Student: How can a small helical protein grip a surface that mixes greasy and charged side chains, when water competes for every polar group? The target is a Cupin 2 conserved barrel domain-containing protein from unclassified Betaproteobacteria.

Target sequence: MGSGLQIIRREQSARSRQHRGIFSQVIYERDGLEILHTEMESGSVFDSQEFGDFSAAHYVIEGTPVFRQLHERADLMPGDSIVFLDQNAYTISNGAPDRSVFLSVLFKPCAAQLESNQLATKETLA

Starting minibinder: MSIKNMTRKELKKALTKDFVEFLRLLHEVIEEIRKNDEVDEEKLEELLEALDKLYEIHKRMVELEQEQKKEKN

Structure prediction before any mutation:
């Protein structure tokens, strides 16, 4: 009955962020690939420019977040997904009274982010 | 087609396709858990394989970016 799954508790995550009603946890990380679990309170807005250049996909678990890129708007519901591979800025907003919860897969195509991770590892081992 | 032989344009297309496939599999796993309180191990293996493929495509795109920088410099 074994699965290949590992349980990573929210408190065990090495990298988490809370900012303006948005709580994100890195639940899987592998050399520039990150999978994040994000909760957005009512009224919160995520701005992709605050987190650098990346390609991303999002899968909505709960709520009705609104995704905007350039002149386009996508209102998503649980079970919907959206993909941003052009590295243009986009926003996610939660204008509903209930929280929004979604999973994200991020790819960081810049070698500088890989180098930054290696430097952090060296400092820890030192 | 082998990932190592793909151009940057082909890799971007493959990445888009594989993101969608990964998300489709993720949706199926979540729905199976909600409906049955368990998940088919075979379905989980498919999901994990899709994740590995996404990682390999990303890794190759990074390699090509590094090769492009060397040629410009």
């Amino acid at each position: 009955m074994g699965s290949g799954l590992q349980i990573i508790r929210r408190e065990q995550s090495a990298r988490s962020r809370q900012h303006r009603g948005i709580f994100s946890q890195v639940i899987y990380e592998r050399d520039g690939l990150e999978i994040l679990h994000t909760e957005m309170e009512s009224g919160s807005v995520f701005d992709s420019q605050e987190f650098g250049d990346f390609s991303a996909a999002h899968y909505v678990i709960e709520g009705t977040p609104v995704f905007r890129q350039l002149h386009e708007r996508a209102d998503l519901m649980p079970g919907d997904s959206i993909v941003f591979l052009d590295q243009n800025a986009y926003t996610i907003s939660n204008g509903a009274p209930d929280r929004s919860v979604f999973l994200s897969v991020l790819f960081k195509p810049c070698a500088a982010q890989l180098e930054s991770n290696q430097l952090a590892t060296k400092e820890t081992l030192a | 087609m082998s990932i190592k032989n793909m151009t940057r344009k082909e890799l971007k297309k493959a990445l888009t396709k594989d993101f969608v496939e990964f998300l489709r599999l993720l949706h199926e796993v979540i729905e199976e858990i909600r409906k049955n309180d368990e998940v088919d191990e075979e379905k989980l293996e498919e999901l994990l394989e899709a994740l590995d493929k996404l990682y390999e495509i990303h890794k190759r795109m990074v390699e090509l970016e590094q090769e492009q920088k060397k040629e410009k410099n």

Tutor: Every structure and outcome here is computed, with no binding measurements behind it. The 73-residue starting design has no reliably predicted pose. Each variant is built on and compared with the best design so far, and only improvements carry forward.

Student: Are the binder mutations F19L and Y55F bad news for binding?

Tutor: No, predicted binding rises greatly, and both are kept. A pose emerges: L19, on the binder's first helix, rests against target strand residues A57, V105 and F107, while F55, on the second, meets target R30. Leucine may fit that greasy patch better than a rigid ring, but either mutation could be responsible.

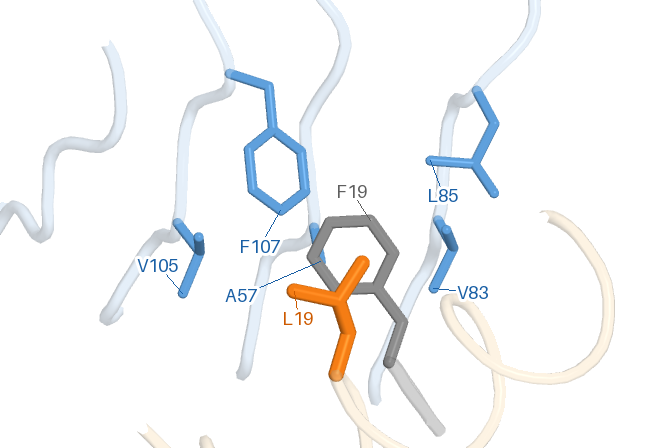
F19L beside target A57, V105 and F107, with the old side chain gray, the new orange and target residues blue. In every panel, a dashed line is a polar contact in that particular model; the discussion ignores those that don't recur across predictions.

Student: With L19V, L51W and H58V, does the binder become less sticky?

Tutor: Yes, far less in the prediction, and the pose shifts. The shorter V19 only grazes target A57 and V83, and V58 loses target F107. Binder position 51 leaves target Y28 for L33, V105 and F107, perhaps taking over space that L19 filled.

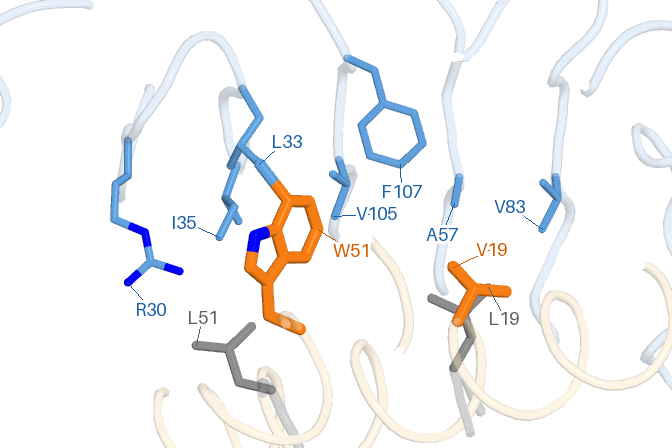
L51W and L19V with target L33, A57, V83, V105 and F107.

Student: Suppose L19F and L51F are introduced. What happens?

Tutor: Binding would probably weaken greatly. No dependable pose remains, so contacts cannot explain it, though rings may be too bulky for these leucine sites.

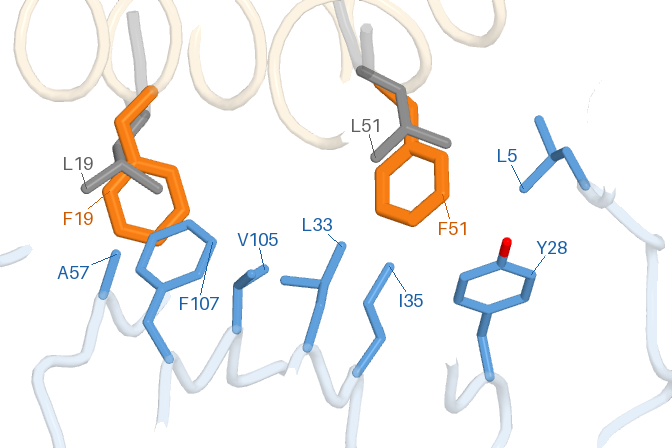
L19F and L51F with target Y28, A57, V105 and F107.

Student: What do you predict for complex formation with L15M and V62E?

Tutor: It should be about unaffected. Methionine, also flexible and nonpolar, keeps leucine's contacts with target L85 and F107. E62 gives up only a glancing touch on target Q113.

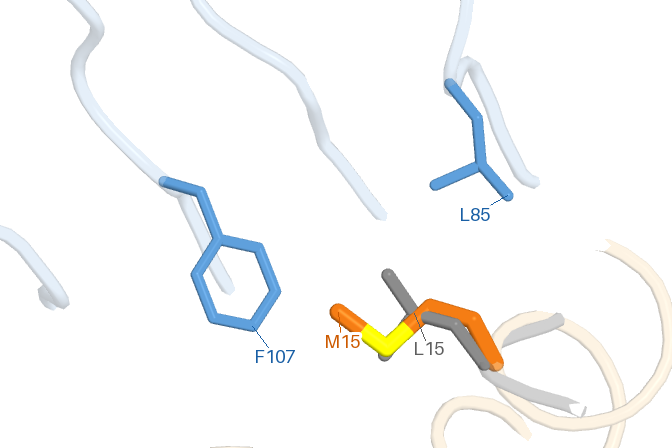
L15M with target L85 and F107.

Student: Are L15F and H58I bad news?

Tutor: Yes, predicted binding suffers badly. I58 still touches target F107, but binder positions 15 and 19 lose it, and binder L23 loses target S104. The new ring may disturb neighbouring packing.

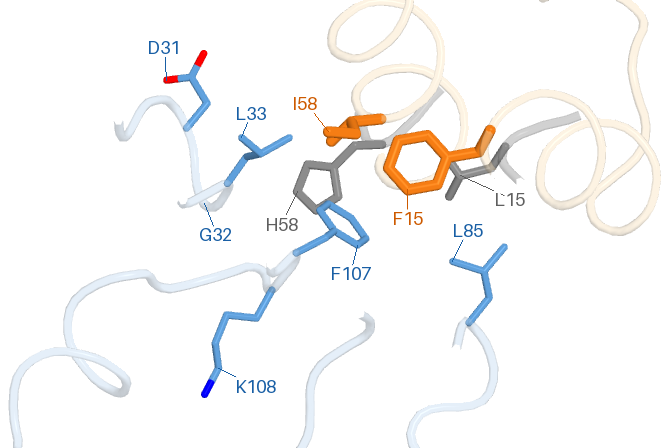
H58I and L15F with target L85 and F107.

Student: Do L51F and E56L make the binder less sticky?

Tutor: Yes, it is predicted to be much less sticky. F51 keeps target Y28 and adds I35, but binder R24 loses target Y59. Position 56 makes no lasting contact either way. Extra bulk at 51 may cost packing elsewhere.

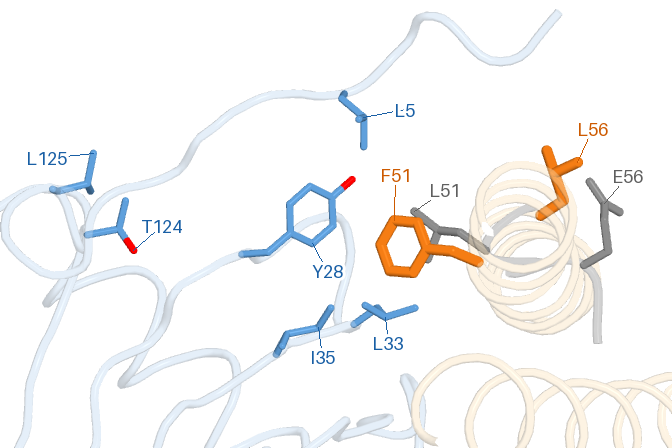
L51F and E56L with target Y28, L33 and I35.

Student: What would happen with L15F and L23Y?

Tutor: Binding would likely weaken sharply, with no reliable pose left. Binder L23 nestles among target A57, H58, Y59, L103, S104 and V105, where tyrosine plausibly lacks room, though L15F may share the blame.

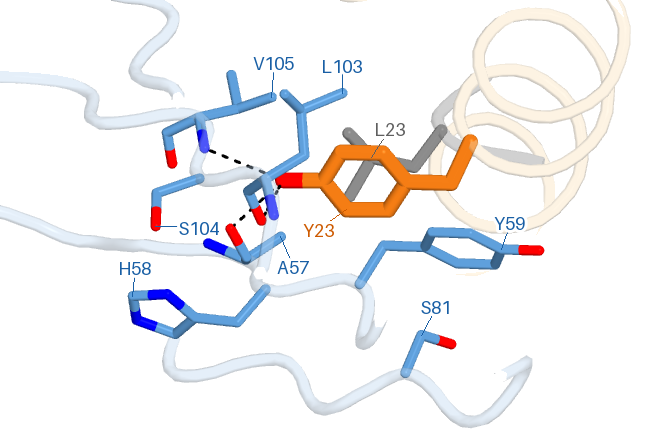
L23Y with target A57, H58, Y59, L103, S104 and V105.

Student: How do E49R and H58R affect complex formation?

Tutor: It is predicted to be favoured, and both join the best design so far. R58 keeps histidine's contact with target F107 and adds a hydrogen bond to Q113, as suits a long side chain with a polar tip. Position 49 makes no lasting contact, although its charge reversal could contribute.

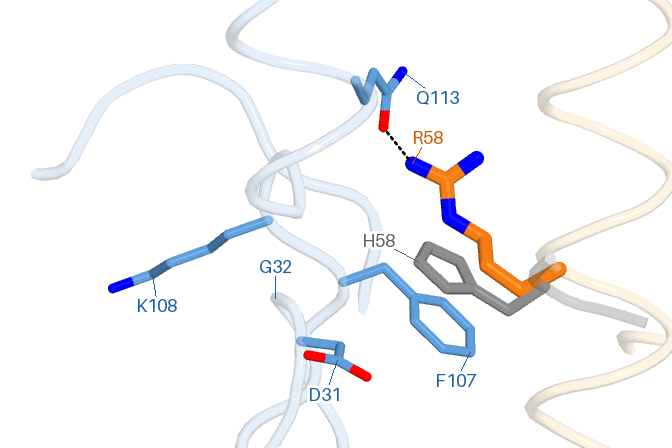
H58R with target F107 and Q113.

Student: Do L15F and F22R spell trouble?

Tutor: Yes, predicted binding suffers greatly, and the pose becomes uncertain. Binder F22 lies against target I35 and V105, nonpolar partners that would offer arginine's charge little. Again, L15F clouds the attribution.

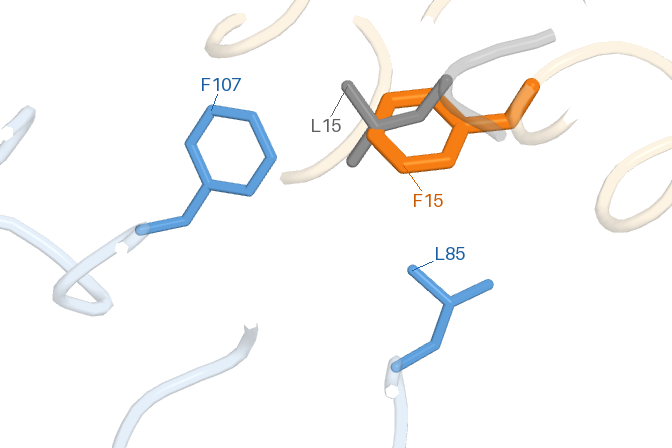
L15F with target L85 and F107.

Student: Is the binder less sticky with R8Y and L15M?

Tutor: No, about equally sticky, as modelled. M15 retains target L85 and F107, and neither residue at binder position 8 holds a contact. Binder R58 gains a hydrogen bond to the backbone of target D31, while binder L51 loses target L33.

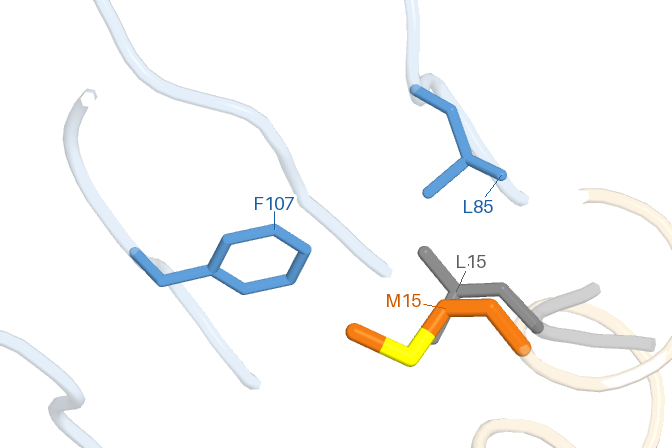
L15M with target L85 and F107.

Student: Suppose K12R, L54I and V62K go in together.

Tutor: Binding would likely improve, and all three carry forward. Binder K12 touches only target L85. R12 also lies against E115, forms a salt bridge with D86 and hydrogen-bonds to the backbone of Q113, all in target loops. Arginine's broad, positive tip seems suited to this acidic region. Credit may be shared, since I54 now brushes target L33 and K62 meets target C110, although binder L51 loses target L33.

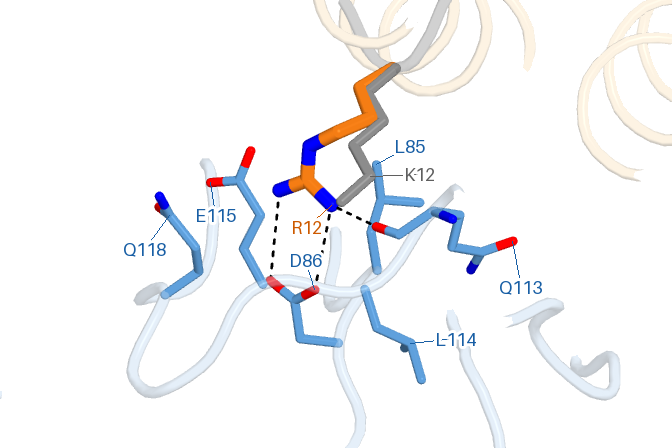
K12R, with the old binder overlaid on the new pose, beside target L85, D86, Q113 and E115.

Student: What is predicted for the complex with K13A and D52E?

Tutor: Its formation is essentially unaffected. Binder position 13 has no steady partner. The longer E52 loses aspartate's salt bridge to target R30, and binder R12 loses its bridge to target D86. New contacts may compensate: binder R58 bonds to the backbone of target K108, and binder M61 touches target C110.

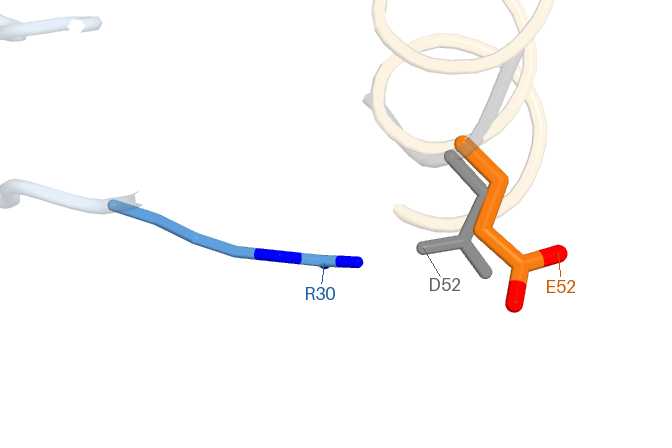
D52E with target R30.

Student: Are L15F and F22Y bad news?

Tutor: Yes, predicted binding suffers. Yet F15 keeps target L85 and F107, Y22 keeps target I35 and V105, and binder R58 gains a bond to the backbone of target D31. The contacts don't explain this decline.

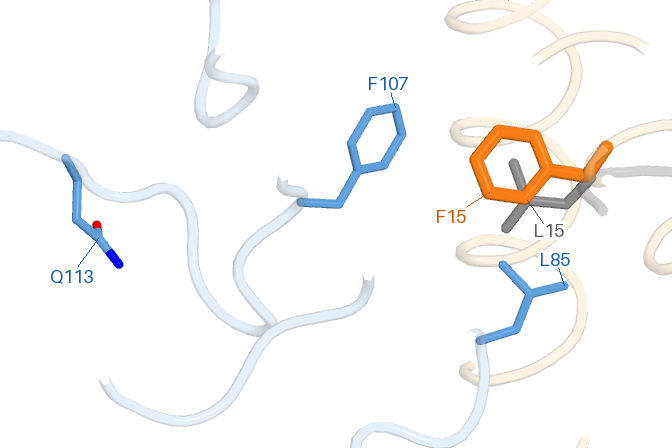
L15F with target L85, F107 and Q113.

Student: Do R8Y and D18S reduce stickiness?

Tutor: No, it is expected to stay similar. In the best design so far, R8 touches target A112 and hydrogen-bonds to the backbones of A112 and L114. Y8 touches target A111 and bonds to its backbone instead, apparently a fair trade. Binder position 18 stays out of contact, while binder M61 gains target C110.

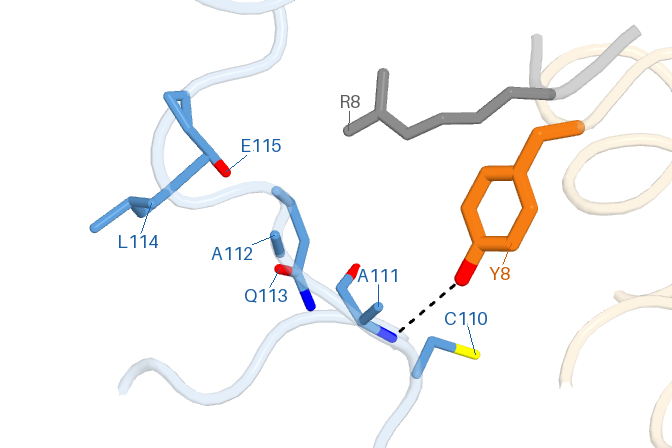
R8Y with target A111, A112 and L114.

Student: What would R24V and M61N do?

Tutor: Probably very little to binding. V24 still meets target Y59, suggesting that contact needs no charge, and N61 keeps target Q113 while adding C110. Binder R58 gains target L33 and the D31 backbone, while binder R12 loses its salt bridge.

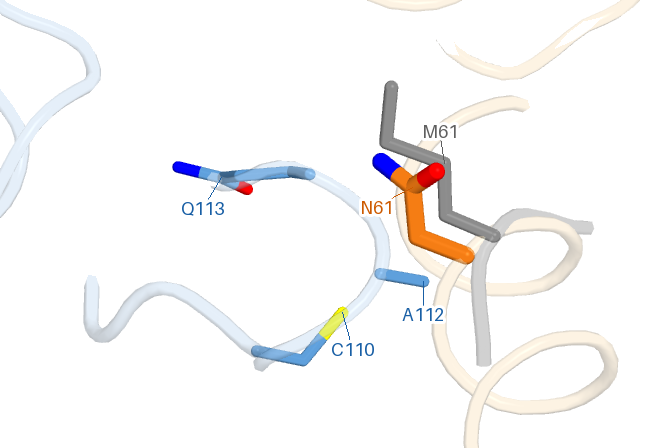
M61N with target C110, A112 and Q113.

Student: Predict the effect of L23M and I33V on complex formation.

Tutor: It is predicted to be about unchanged. M23 holds target A57, H58, Y59 and V105 but releases L103 and S104, while V33 picks up target I7. A flexible, nonpolar chain seems acceptable at 23.

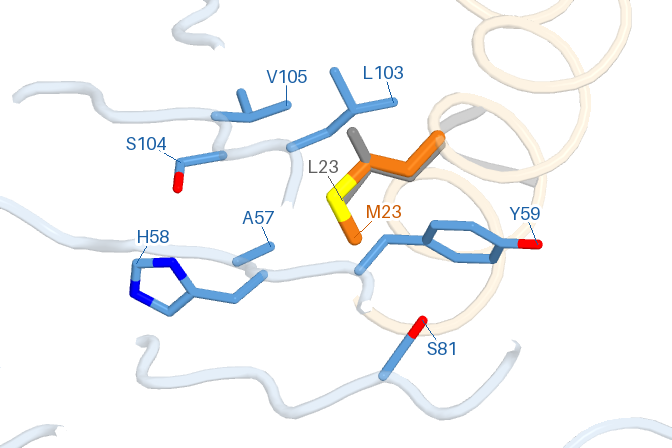
L23M with target A57, H58, Y59, L103 and V105.

Student: Are L19Y and V39E bad news?

Tutor: Yes, predicted binding suffers severely. Y19 keeps target A57 and V105 and gains V83 and L85, but loses F107. Its bulk and hydroxyl may suit this greasy patch poorly. Binder loop position 39 has no steady partner either way. New contacts from binder F55 to target D31 and binder R58 to target S55 don't rescue the variant.

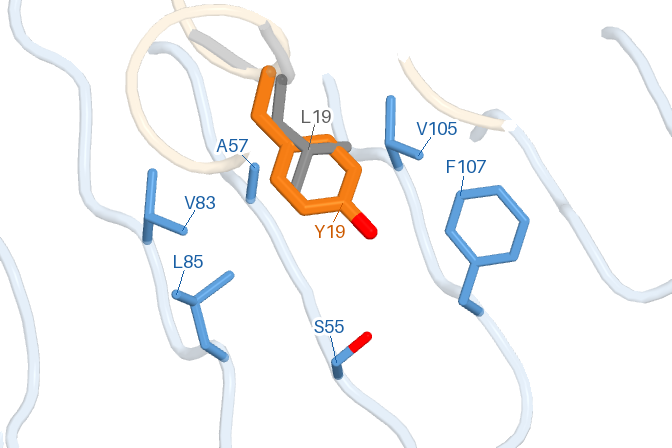
L19Y with target A57, V83, L85, V105 and F107.

Student: Which design comes out best overall?

Tutor: The one carrying K12R, F19L, E49R, L54I, Y55F, H58R and V62K. It is predicted to bind far better than the start, with a confidently modelled interface.

Final sequence: MSIKNMTRKELRKALTKDLVEFLRLLHEVIEEIRKNDEVDEEKLEELLRALDKIFEIRKRMKELEQEQKKEKN

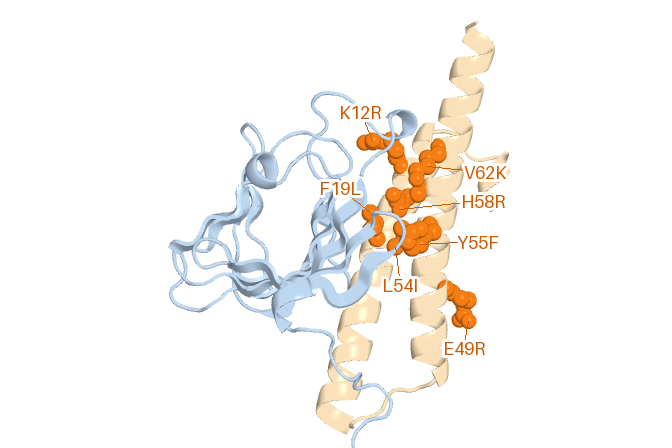
The final complex, with the target pale blue, the binder pale orange and side chains that differ from the start as orange spheres.

Student: So what does this target want from a binder?

Tutor: The predictions favour a nonpolar face on the first helix: binder L15, L19, F22 and L23 covering target L85, F107, A57, V105, I35 and L103. Methionine is tolerated at 15 and 23. On the second helix, they favour L51 against target Y28 and F55 against target R30 and L33. Around this core, long positive side chains at binder 12, 58 and 62 can reach the target's loops, though neither salt bridge, to target R30 or D86, appears essential.

They disfavour variants with aromatic rings at binder 15, 19, 23 or 51, valine at 19, or arginine or tyrosine at 22. Those mutations all came with others, so each warning is an inference, but together they suggest that a close fit matters more here than added bulk.